# Minibinder substitutions against Arcobacter hemerythrin

The target was hemerythrin from Arcobacter.

Target sequence: MSKLKAFDKSKHVLNNKVIDVLHKEFLEIYNSVEVTSNASIKSKATELLAHTKRHFMEEEKLMDRYNYSRSMEHKNEHNKVLAELQFFIDKSHSAFGMNILKSYYIEKIPYWFDYHLASMDSDLVAYLNNYNLRTKKLKQEVN

Starting binder sequence: MSKEEFAKYVARIHIDHRKNLLEAIKKGASESELYEELIKILKKYPMDEETKQQQRDIFEFTVMARKVFGDKVLDFLRLGIKQNKEIL

Predicted starting complex, target first:
Amino acid sequence: MSKLKAFDKSKHVLNNKVIDVLHKEFLEIYNSVEVTSNASIKSKATELLAHTKRHFMEEEKLMDRYNYSRSMEHKNEHNKVLAELQFFIDKSHSAFGMNILKSYYIEKIPYWFDYHLASMDSDLVAYLNNYNLRTKKLKQEVN
Amino acid sequence: MSKEEFAKYVARIHIDHRKNLLEAIKKGASESELYEELIKILKKYPMDEETKQQQRDIFEFTVMARKVFGDKVLDFLRLGIKQNKEIL
Repeated sequence: MSKLKAFDKSKHVLNNKVIDVLHKEFLEIYNSVEVTSNASIKSKATELLAHTKRHFMEEEKLMDRYNYSRSMEHKNEHNKVLAELQFFIDKSHSAFGMNILKSYYIEKIPYWFDYHLASMDSDLVAYLNNYNLRTKKLKQEVN
Repeated sequence: MSKEEFAKYVARIHIDHRKNLLEAIKKGASESELYEELIKILKKYPMDEETKQQQRDIFEFTVMARKVFGDKVLDFLRLGIKQNKEIL
């Protein structure tokens, strides 16, 4: 049985332990859905919303701790995705709204996940790694 | 009016509203112009407050769906029309 979104090490591992665990958990929840069940889609979308709130909070803590230069842009994207997911969950009580939540779950979420990792989370991890290299270089120079 | 007759009446309203939104979006309508379509529907049909709120929900959902899905919103409108025609 193929998964809705296969784990791909080349795309989904950024080599930051905290961030990589959160991304793996996201995919585990996403793939646990029973796609033929409207109740399952609602339940898993709701579970993803809760996980994603925690996920973004952890990323934003790292941004704040290290004064990440693109934190505002990254946080704005986080807020947009949370609002979209919340909106479609809230509107899923009708057949019309349920069909659109299903389309959002199956088509938009996996596309957004890859985009966000490649564009924003990758940049954050690169920033964090560069910060660590600078501090190591300064220690060596003082010694 | 029987429950069946009421359901068919409401379905006709939903169809008309979605058809108007579909045609407006095909012509590149602004959000303000989509709001005008909502106002037209609210004036065209006598309806209770629950049915009026359903029209506002159709408007709000259409605006958000176009923002998120672009032109795919037309497919959602077509599906909504088809589903309501099955009630008739």

All structures and binding outcomes described here were computed, and none was measured.

## K52R and A65I

The first mutant changed Lys52 and Ala65 on binder helix 3. The starting design had no reliable pose, so neither had assignable contacts.

Predicted target binding was enhanced, and this mutant became the best design so far. Ile65 rested against target Phe96 and Ile100, while Arg52 made no lasting contact. Covering that hydrophobic patch may have helped the binder settle, although neither substitution was tested alone.

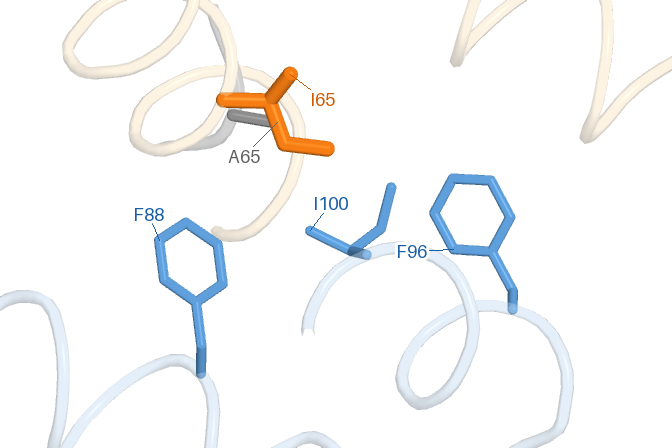
A65I beside target Phe88, Phe96 and Ile100, with the old side chain gray, the new one orange and target residues blue. In every panel, a dashed line is a polar contact in that particular model; only those that persist from model to model count as bonds in the text.

## E60H and V68L

On binder helix 3, Glu60 lay against target Phe87 and formed a salt bridge with target Lys91. Val68 nestled among target Glu84, Phe88, Tyr104 and Lys108, with a backbone hydrogen bond to the last.

With E60H and V68L, the best design so far was predicted to remain the better binder. The mutant had no dependable pose. Leucine may have been too long for the valine's niche, or histidine a poor neighbor for the target lysine.

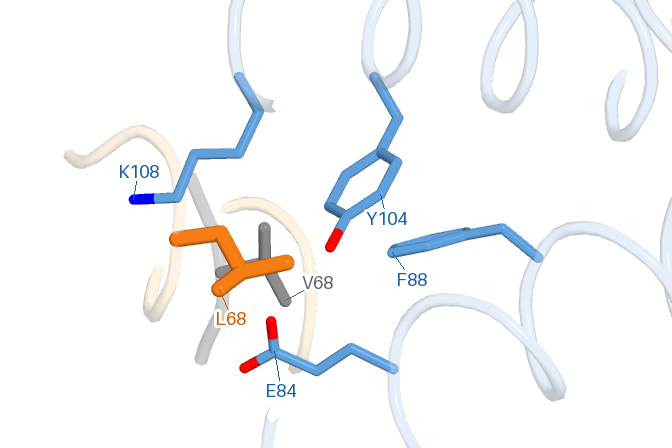
V68L among target Glu84, Phe88, Tyr104 and Lys108.

## I65E and F69H

Binder Ile65 covered target Phe96 and Ile100. One helical turn along, binder Phe69 touched target Ser103, Tyr104 and Lys108.

In the presence of I65E and F69H, modelled binding appeared diminished, and the pair was dropped. No convincing pose emerged. Both substitutions put polar groups where hydrophobic ones had met the target, and burying them would probably have been costly.

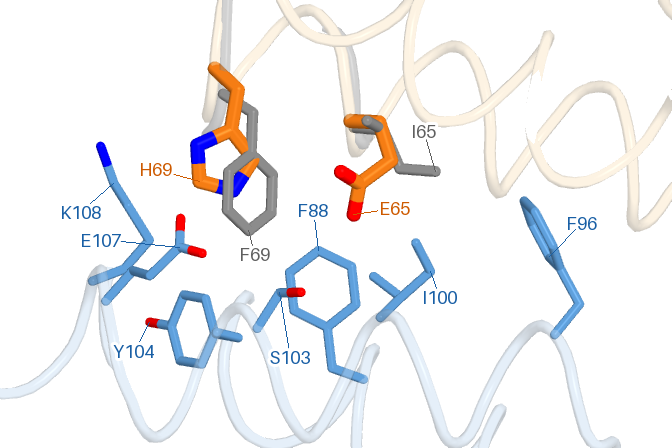
F69H and I65E overlaid on the earlier design's pose, near target Phe96, Ile100, Ser103, Tyr104 and Lys108.

## F61S and I65A

Phe61, on binder helix 3, contacted target Phe87, Lys91, Phe96 and Gly97. I65A restored the starting alanine beside target Phe96 and Ile100.

F61S and I65A left the design a stronger predicted binder, and both were carried forward with Arg52. Ser61 kept only target Phe96, and Ala65 only target Ile100. Elsewhere, binder Asp57 gained a hydrogen bond to target His93, binder Glu60 packed against target Lys91, and binder Leu77 reached target Phe96. Smaller side chains may have let the surrounding surfaces fit more closely.

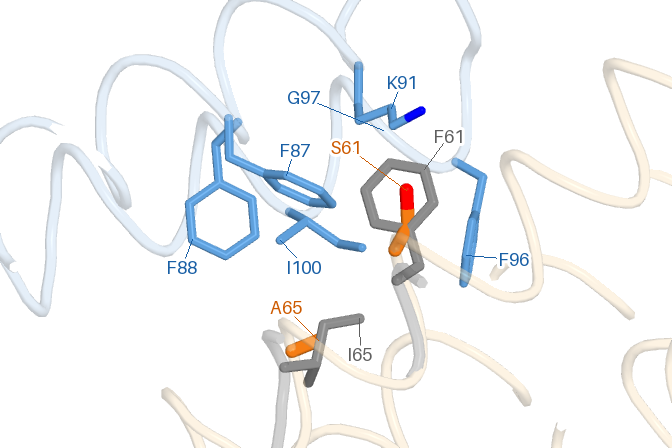
F61S and I65A facing target Phe87, Lys91, Phe96, Gly97 and Ile100.

## I58Y and S61D

Binder Ile58 only grazed target Phe96, while binder Ser61 sat against that ring.

The computed effect of I58Y and S61D on binding was detrimental, so neither was kept. Tyr58 still just brushed the ring. Asp61 contacted it and formed a salt bridge with target Lys91, and binder Met64 and Phe76 picked up target Glu84 and Asn99, respectively. However, binder Asp57 lost its hydrogen bond to target His93, and binder Glu60 its packing against target Lys91. An extra carboxylate may have disturbed these acidic neighbors.

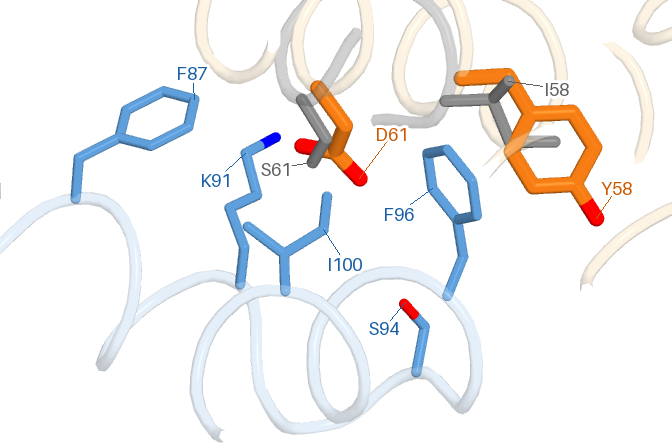
S61D and I58Y near target Phe87, Lys91 and Phe96.

## E60F and T62K

Binder Glu60 touched target Phe87 and Lys91, pairing with the lysine's charge. Binder Thr62 was in marginal contact with target Phe96.

Carrying E60F and T62K, the modelled complex appeared much less stable than the best design so far. It had no trustworthy pose. A bulky ring at 60 or a long, charged side chain at 62 could have disrupted the fit.

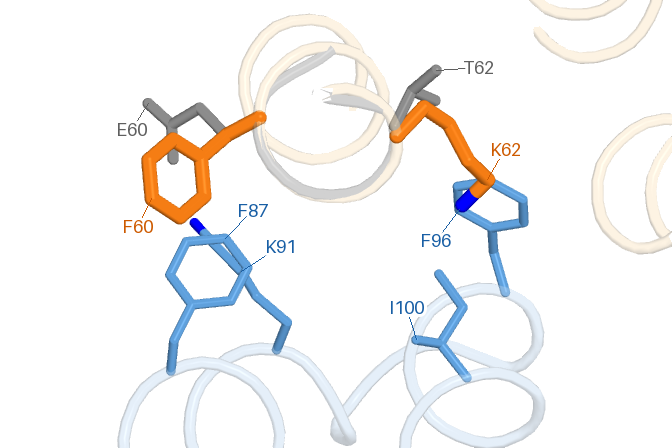
E60F and T62K overlaid on the earlier design's pose, near target Phe87, Lys91 and Phe96.

## I58T and Q83E

Ile58, on binder helix 3, skimmed target Phe96. Gln83, on binder helix 4, hydrogen-bonded to target Asn99.

This mutant's predicted target binding was greatly enhanced, making it the best design so far. Thr58 now packed against target Phe96, Glu83 kept the hydrogen bond, and binder Phe76 gained contact with target Asn99. The smaller threonine may have seated the ring better, and a carboxylate is a good acceptor for an asparagine amide, but their contributions were not separated.

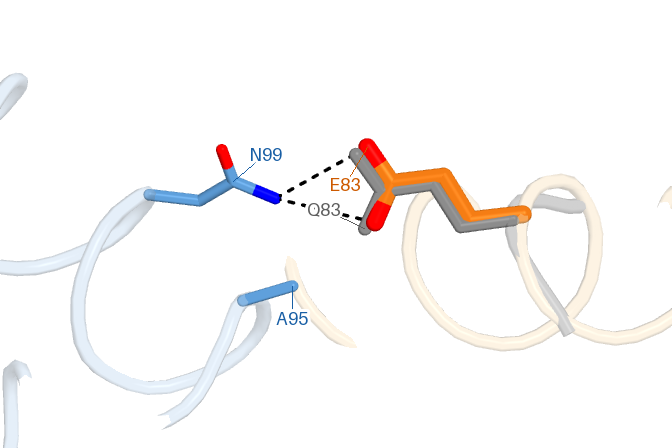
Q83E beside target Ala95 and Asn99.

## R18L and S61T

Arg18, on binder helix 1, and Ser61, on binder helix 3, both leaned on target Phe96.

With R18L and S61T, the best design so far was roughly matched in predicted binding and stayed in place. Both new residues still touched the ring, though binder Phe76 lost target Asn99. Position 61 apparently had room for an added methyl group, and position 18 did not seem to need a charge.

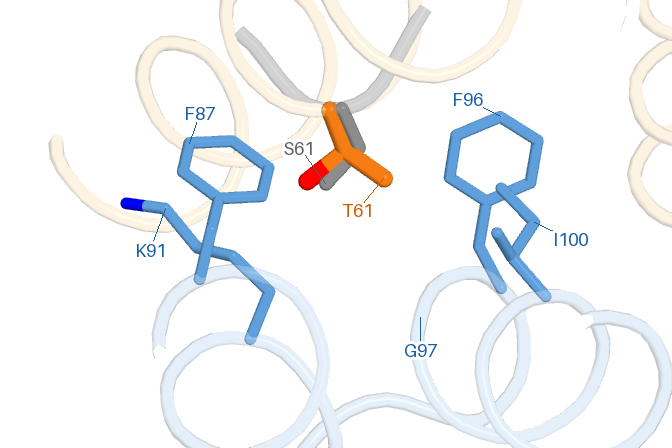
S61T near target Phe87, Lys91, Phe96 and Ile100.

## K72A and F76Y

On binder helix 4, Lys72 formed a salt bridge with target Glu107, and Phe76 lay across target Asn99, Ile100 and Ser103.

In the presence of K72A and F76Y, computed binding appeared sharply diminished, and both were discarded. Ala72 had no stable contact. Tyr76 kept target Ile100 and Ser103 and hydrogen-bonded to the serine, but lost target Asn99, while binder Thr58 came off target Phe96. Accommodating the hydroxyl may have shifted the binder, although the missing salt bridge was another candidate.

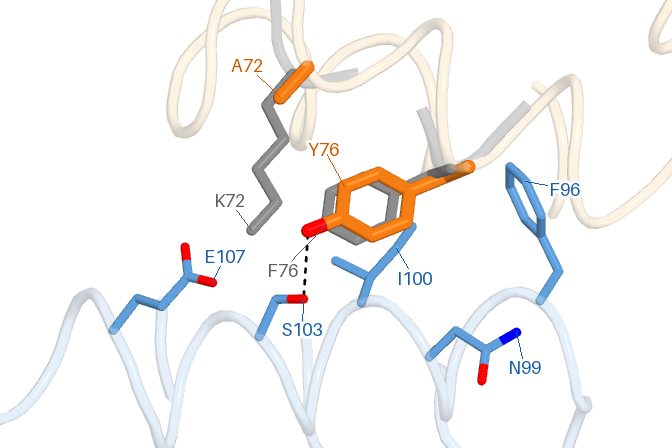
F76Y and K72A opposite target Asn99, Ile100, Ser103 and Glu107.

## T58I and E60L

Binder Thr58 rested on target Phe96. Binder Glu60 contacted target Phe87 and made its salt bridge with target Lys91.

T58I and E60L left the design a weaker predicted binder and were not retained. Ile58 still touched target Phe96, whereas Leu60 kept target Phe87 but lost the lysine. Either that loss or the larger side chain at 58 could have been responsible.

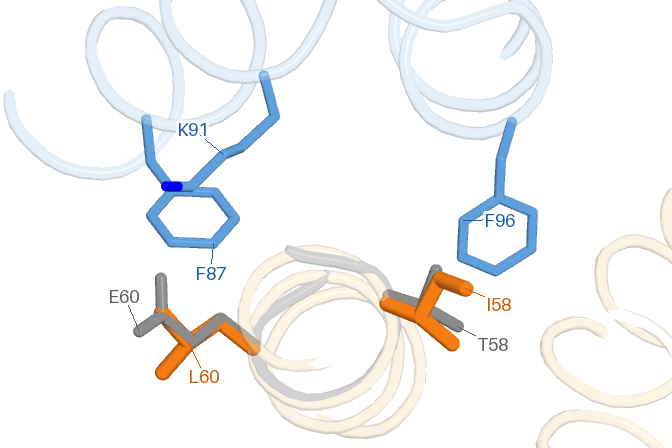
E60L and T58I beside target Phe87, Lys91 and Phe96.

## R18G and K72R

Binder Arg18 touched target Phe96, and binder Lys72 paired with target Glu107.

The predicted effect of R18G and K72R on binding was about neutral, and the best design so far stood. Arg72 maintained the salt bridge, while Gly18 made no persistent contact. Removing the whole side chain at little apparent cost suggested that position 18 contributed little.

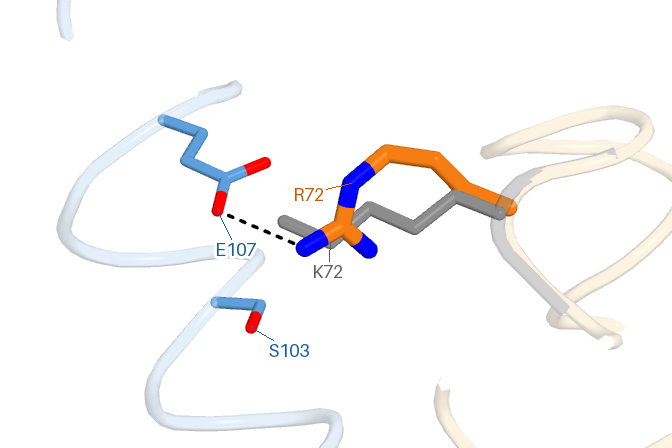
K72R near target Ser103 and Glu107.

## R18L and K72S

This mutant again replaced binder Arg18, against target Phe96, and binder Lys72, the partner of target Glu107.

Carrying R18L and K72S, the modelled complex appeared about as stable as the best design so far, which was retained. Leu18 stayed on the ring, but Ser72 made no regular contact. The salt bridge therefore seemed dispensable, pointing to F76Y as the likelier problem in the K72A and F76Y mutant.

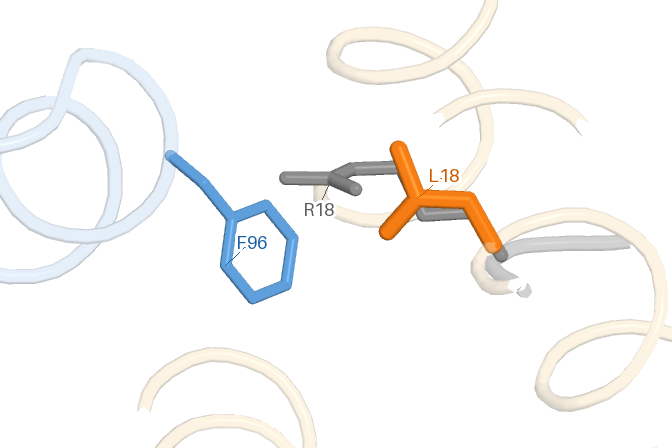
R18L against target Phe96.

## E60V and E83Q

Binder Glu60 engaged target Phe87 and Lys91. Binder Glu83, returned here to glutamine, hydrogen-bonded to target Asn99.

Predicted target binding was essentially preserved, and the mutant was not adopted. Val60 touched only target Phe87, and Gln83 kept the hydrogen bond. Neither glutamate's charge seemed essential. This hinted that position 58 mattered more in both the gain from I58T with Q83E and the loss from T58I with E60L.

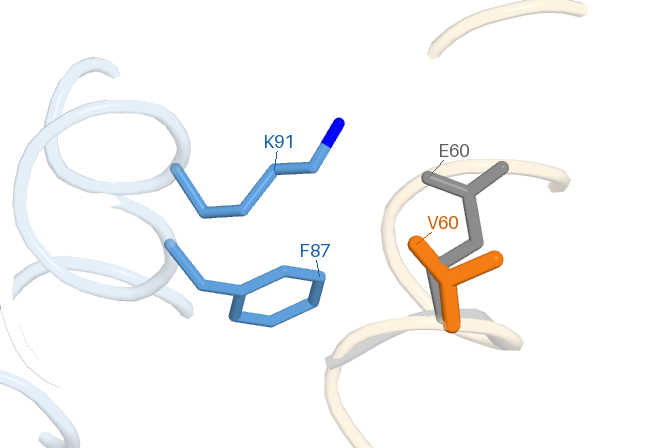
E60V beside target Phe87 and Lys91.

## T62N and F76L

Binder Thr62 lightly touched target Phe96, and binder Phe76 spanned target Asn99, Ile100 and Ser103.

With T62N and F76L, the best design so far was predicted to remain the better binder by far. Asn62 packed against target Phe96, but Leu76 no longer reached target Ser103. Binder Thr58 also lost target Phe96, and binder Phe69 lost target Lys108. Leucine may have filled the flat ring's space poorly, or Asn62 may have displaced Thr58.

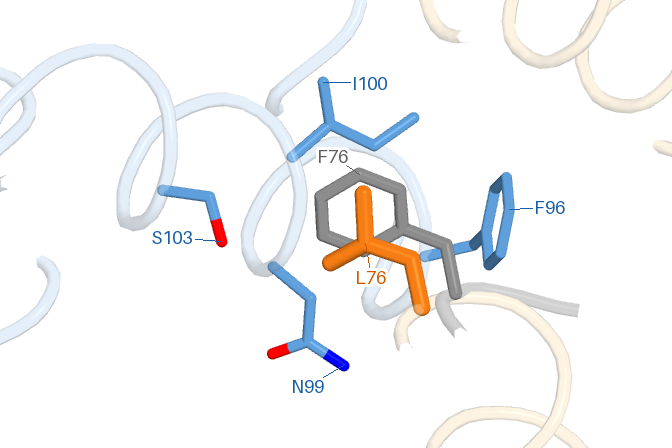
F76L near target Phe96, Asn99, Ile100 and Ser103.

## T58F and F69T

On binder helix 3, Thr58 contacted target Phe96, and Phe69 covered target Ser103, Tyr104 and Lys108.

In the presence of T58F and F69T, modelled binding appeared greatly diminished, so the pair was set aside. Phe58 touched target Phe96, as binder Phe76 now did, but Thr69 held no steady contact. Binder Arg18, Val68 and Leu79 lost their packing against target Phe96, Lys108 and Asn99, respectively. Threonine was probably too short at 69, and phenylalanine possibly too bulky at 58.

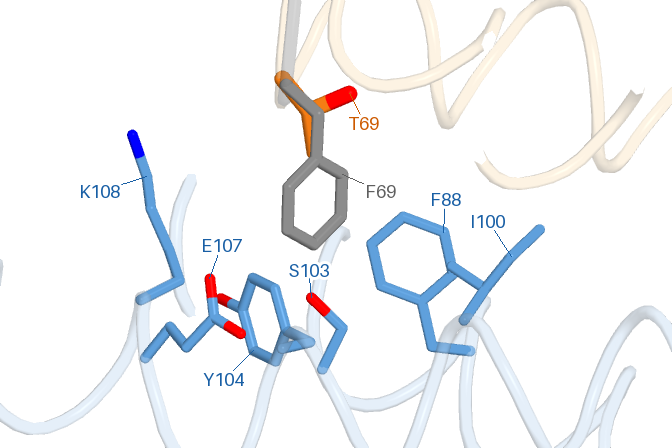
F69T opposite target Ser103, Tyr104 and Lys108.

## T58I and F76N

Binder Thr58 sat on target Phe96, and binder Phe76 on target Asn99, Ile100 and Ser103.

T58I and F76N left the design a weaker binder in the prediction, and neither went forward. Ile58 kept its contact. Asn76 touched target Ile100 and hydrogen-bonded to target Asn99 and Ser103. However, binder Val68 lost its backbone hydrogen bond to target Lys108, and binder Leu79 left target Asn99. The new polar contacts apparently could not offset the lost ring, the larger residue at 58, or both.

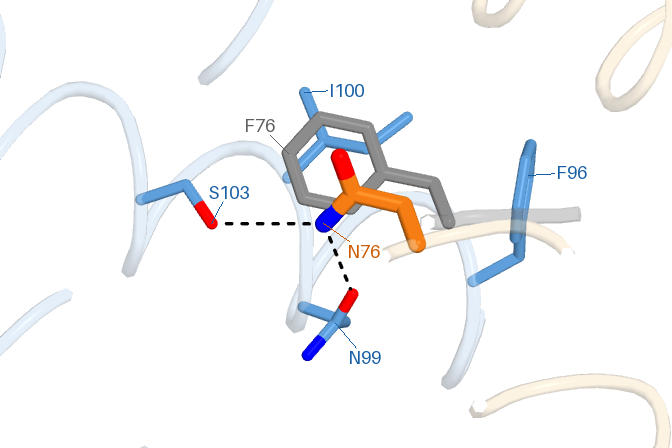
F76N facing target Asn99, Ile100 and Ser103.

## M64Y and F69M

On binder helix 3, Met64 lay against target Phe87 and Phe88, and Phe69 against target Ser103, Tyr104 and Lys108.

The computed effect of M64Y and F69M on binding was roughly neutral, leaving the best design so far unchanged. Tyr64 added target Glu84 to the methionine's contacts, Met69 touched target Phe88 and Tyr104, and binder Phe76 gained target Phe96. Binder Glu60 and Val68 stopped packing against target Lys91 and Lys108, respectively. Large, mostly hydrophobic replacements seemed able to cover this aromatic surface comparably well.

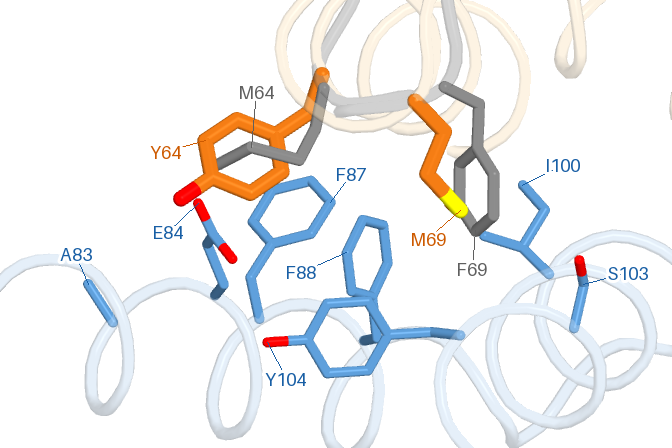
F69M and M64Y among target Glu84, Phe87, Phe88 and Tyr104.

## F76P and E83D

On binder helix 4, Phe76 contacted target Asn99, Ile100 and Ser103, and Glu83 hydrogen-bonded to that asparagine.

Carrying F76P and E83D, the modelled complex appeared far less stable than the best design so far, which was kept. Pro76 touched only target Ile100, and Asp83 had no consistent partner. Binder Glu60 stopped packing against target Lys91, while binder Val68 lost its backbone hydrogen bond and binder Phe69 its packing, both with target Lys108. Proline may have distorted the helix besides removing the ring, and aspartate was probably too short.

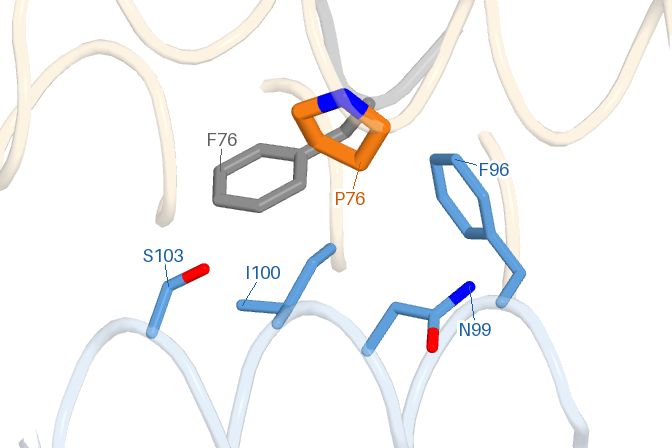
F76P near target Asn99, Ile100 and Ser103.

## R18M and K72H

Binder Arg18 packed against target Phe96, and binder Lys72 formed its salt bridge with target Glu107.

This mutant's predicted target binding was about preserved, and it was not carried forward. Met18 kept the ring contact, binder Phe76 also reached target Phe96, and His72 had no lasting partner. Both positions again appeared tolerant.

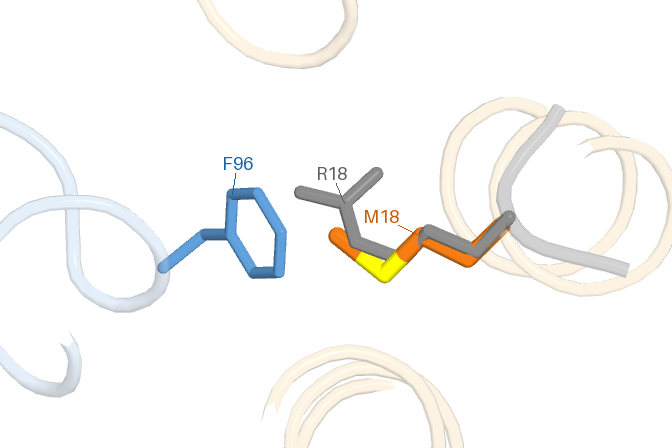
R18M against target Phe96.

## The best design

The overall best was the mutant that introduced I58T and Q83E, which also carried K52R and F61S. It had a confidently modelled interface and far better predicted binding than the starting design.

Final binder sequence: MSKEEFAKYVARIHIDHRKNLLEAIKKGASESELYEELIKILKKYPMDEETRQQQRDTFESTVMARKVFGDKVLDFLRLGIKENKEIL

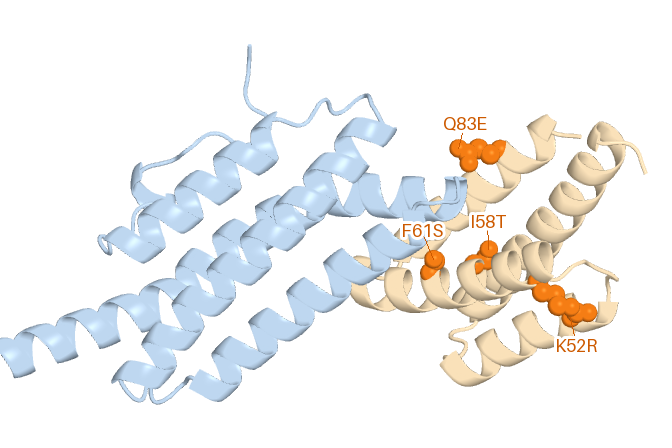
The whole final complex, with the target pale blue, the binder pale orange and side chains that differ from the start as orange spheres.

## What the predictions favored

The predictions favored binder helices 3 and 4 covering the target's hydrophobic surface at Phe87, Phe88, Phe96, Ile100 and Tyr104. Because substitutions came in pairs, individual preferences remained inferences.

Near target Phe96 and Ile100, small binder residues were favored: threonine at 58, serine or threonine at 61, and alanine at 65. Farther along, the binder did best with Val68 beside target Tyr104 and Lys108, and with large side chains at 64 (methionine or tyrosine) and 69 (phenylalanine or methionine). Phenylalanine was preferred at binder position 76, where every replacement accompanied weaker predicted binding.

Among polar contacts, glutamate or glutamine at binder position 83 reached target Asn99, and binder Asp57 engaged target Lys91 and His93, though it was never varied. The salt bridges from binder positions 60 and 72 appeared optional, as did the side chain at 18.

The predictions argued against larger residues at binder position 58, rings at 60, acids at 61 or 65, and polar residues at 69, and gave no support to replacing binder Thr62 or Val68. New hydrogen bonds or salt bridges did not rescue mutants that disturbed the surrounding fit.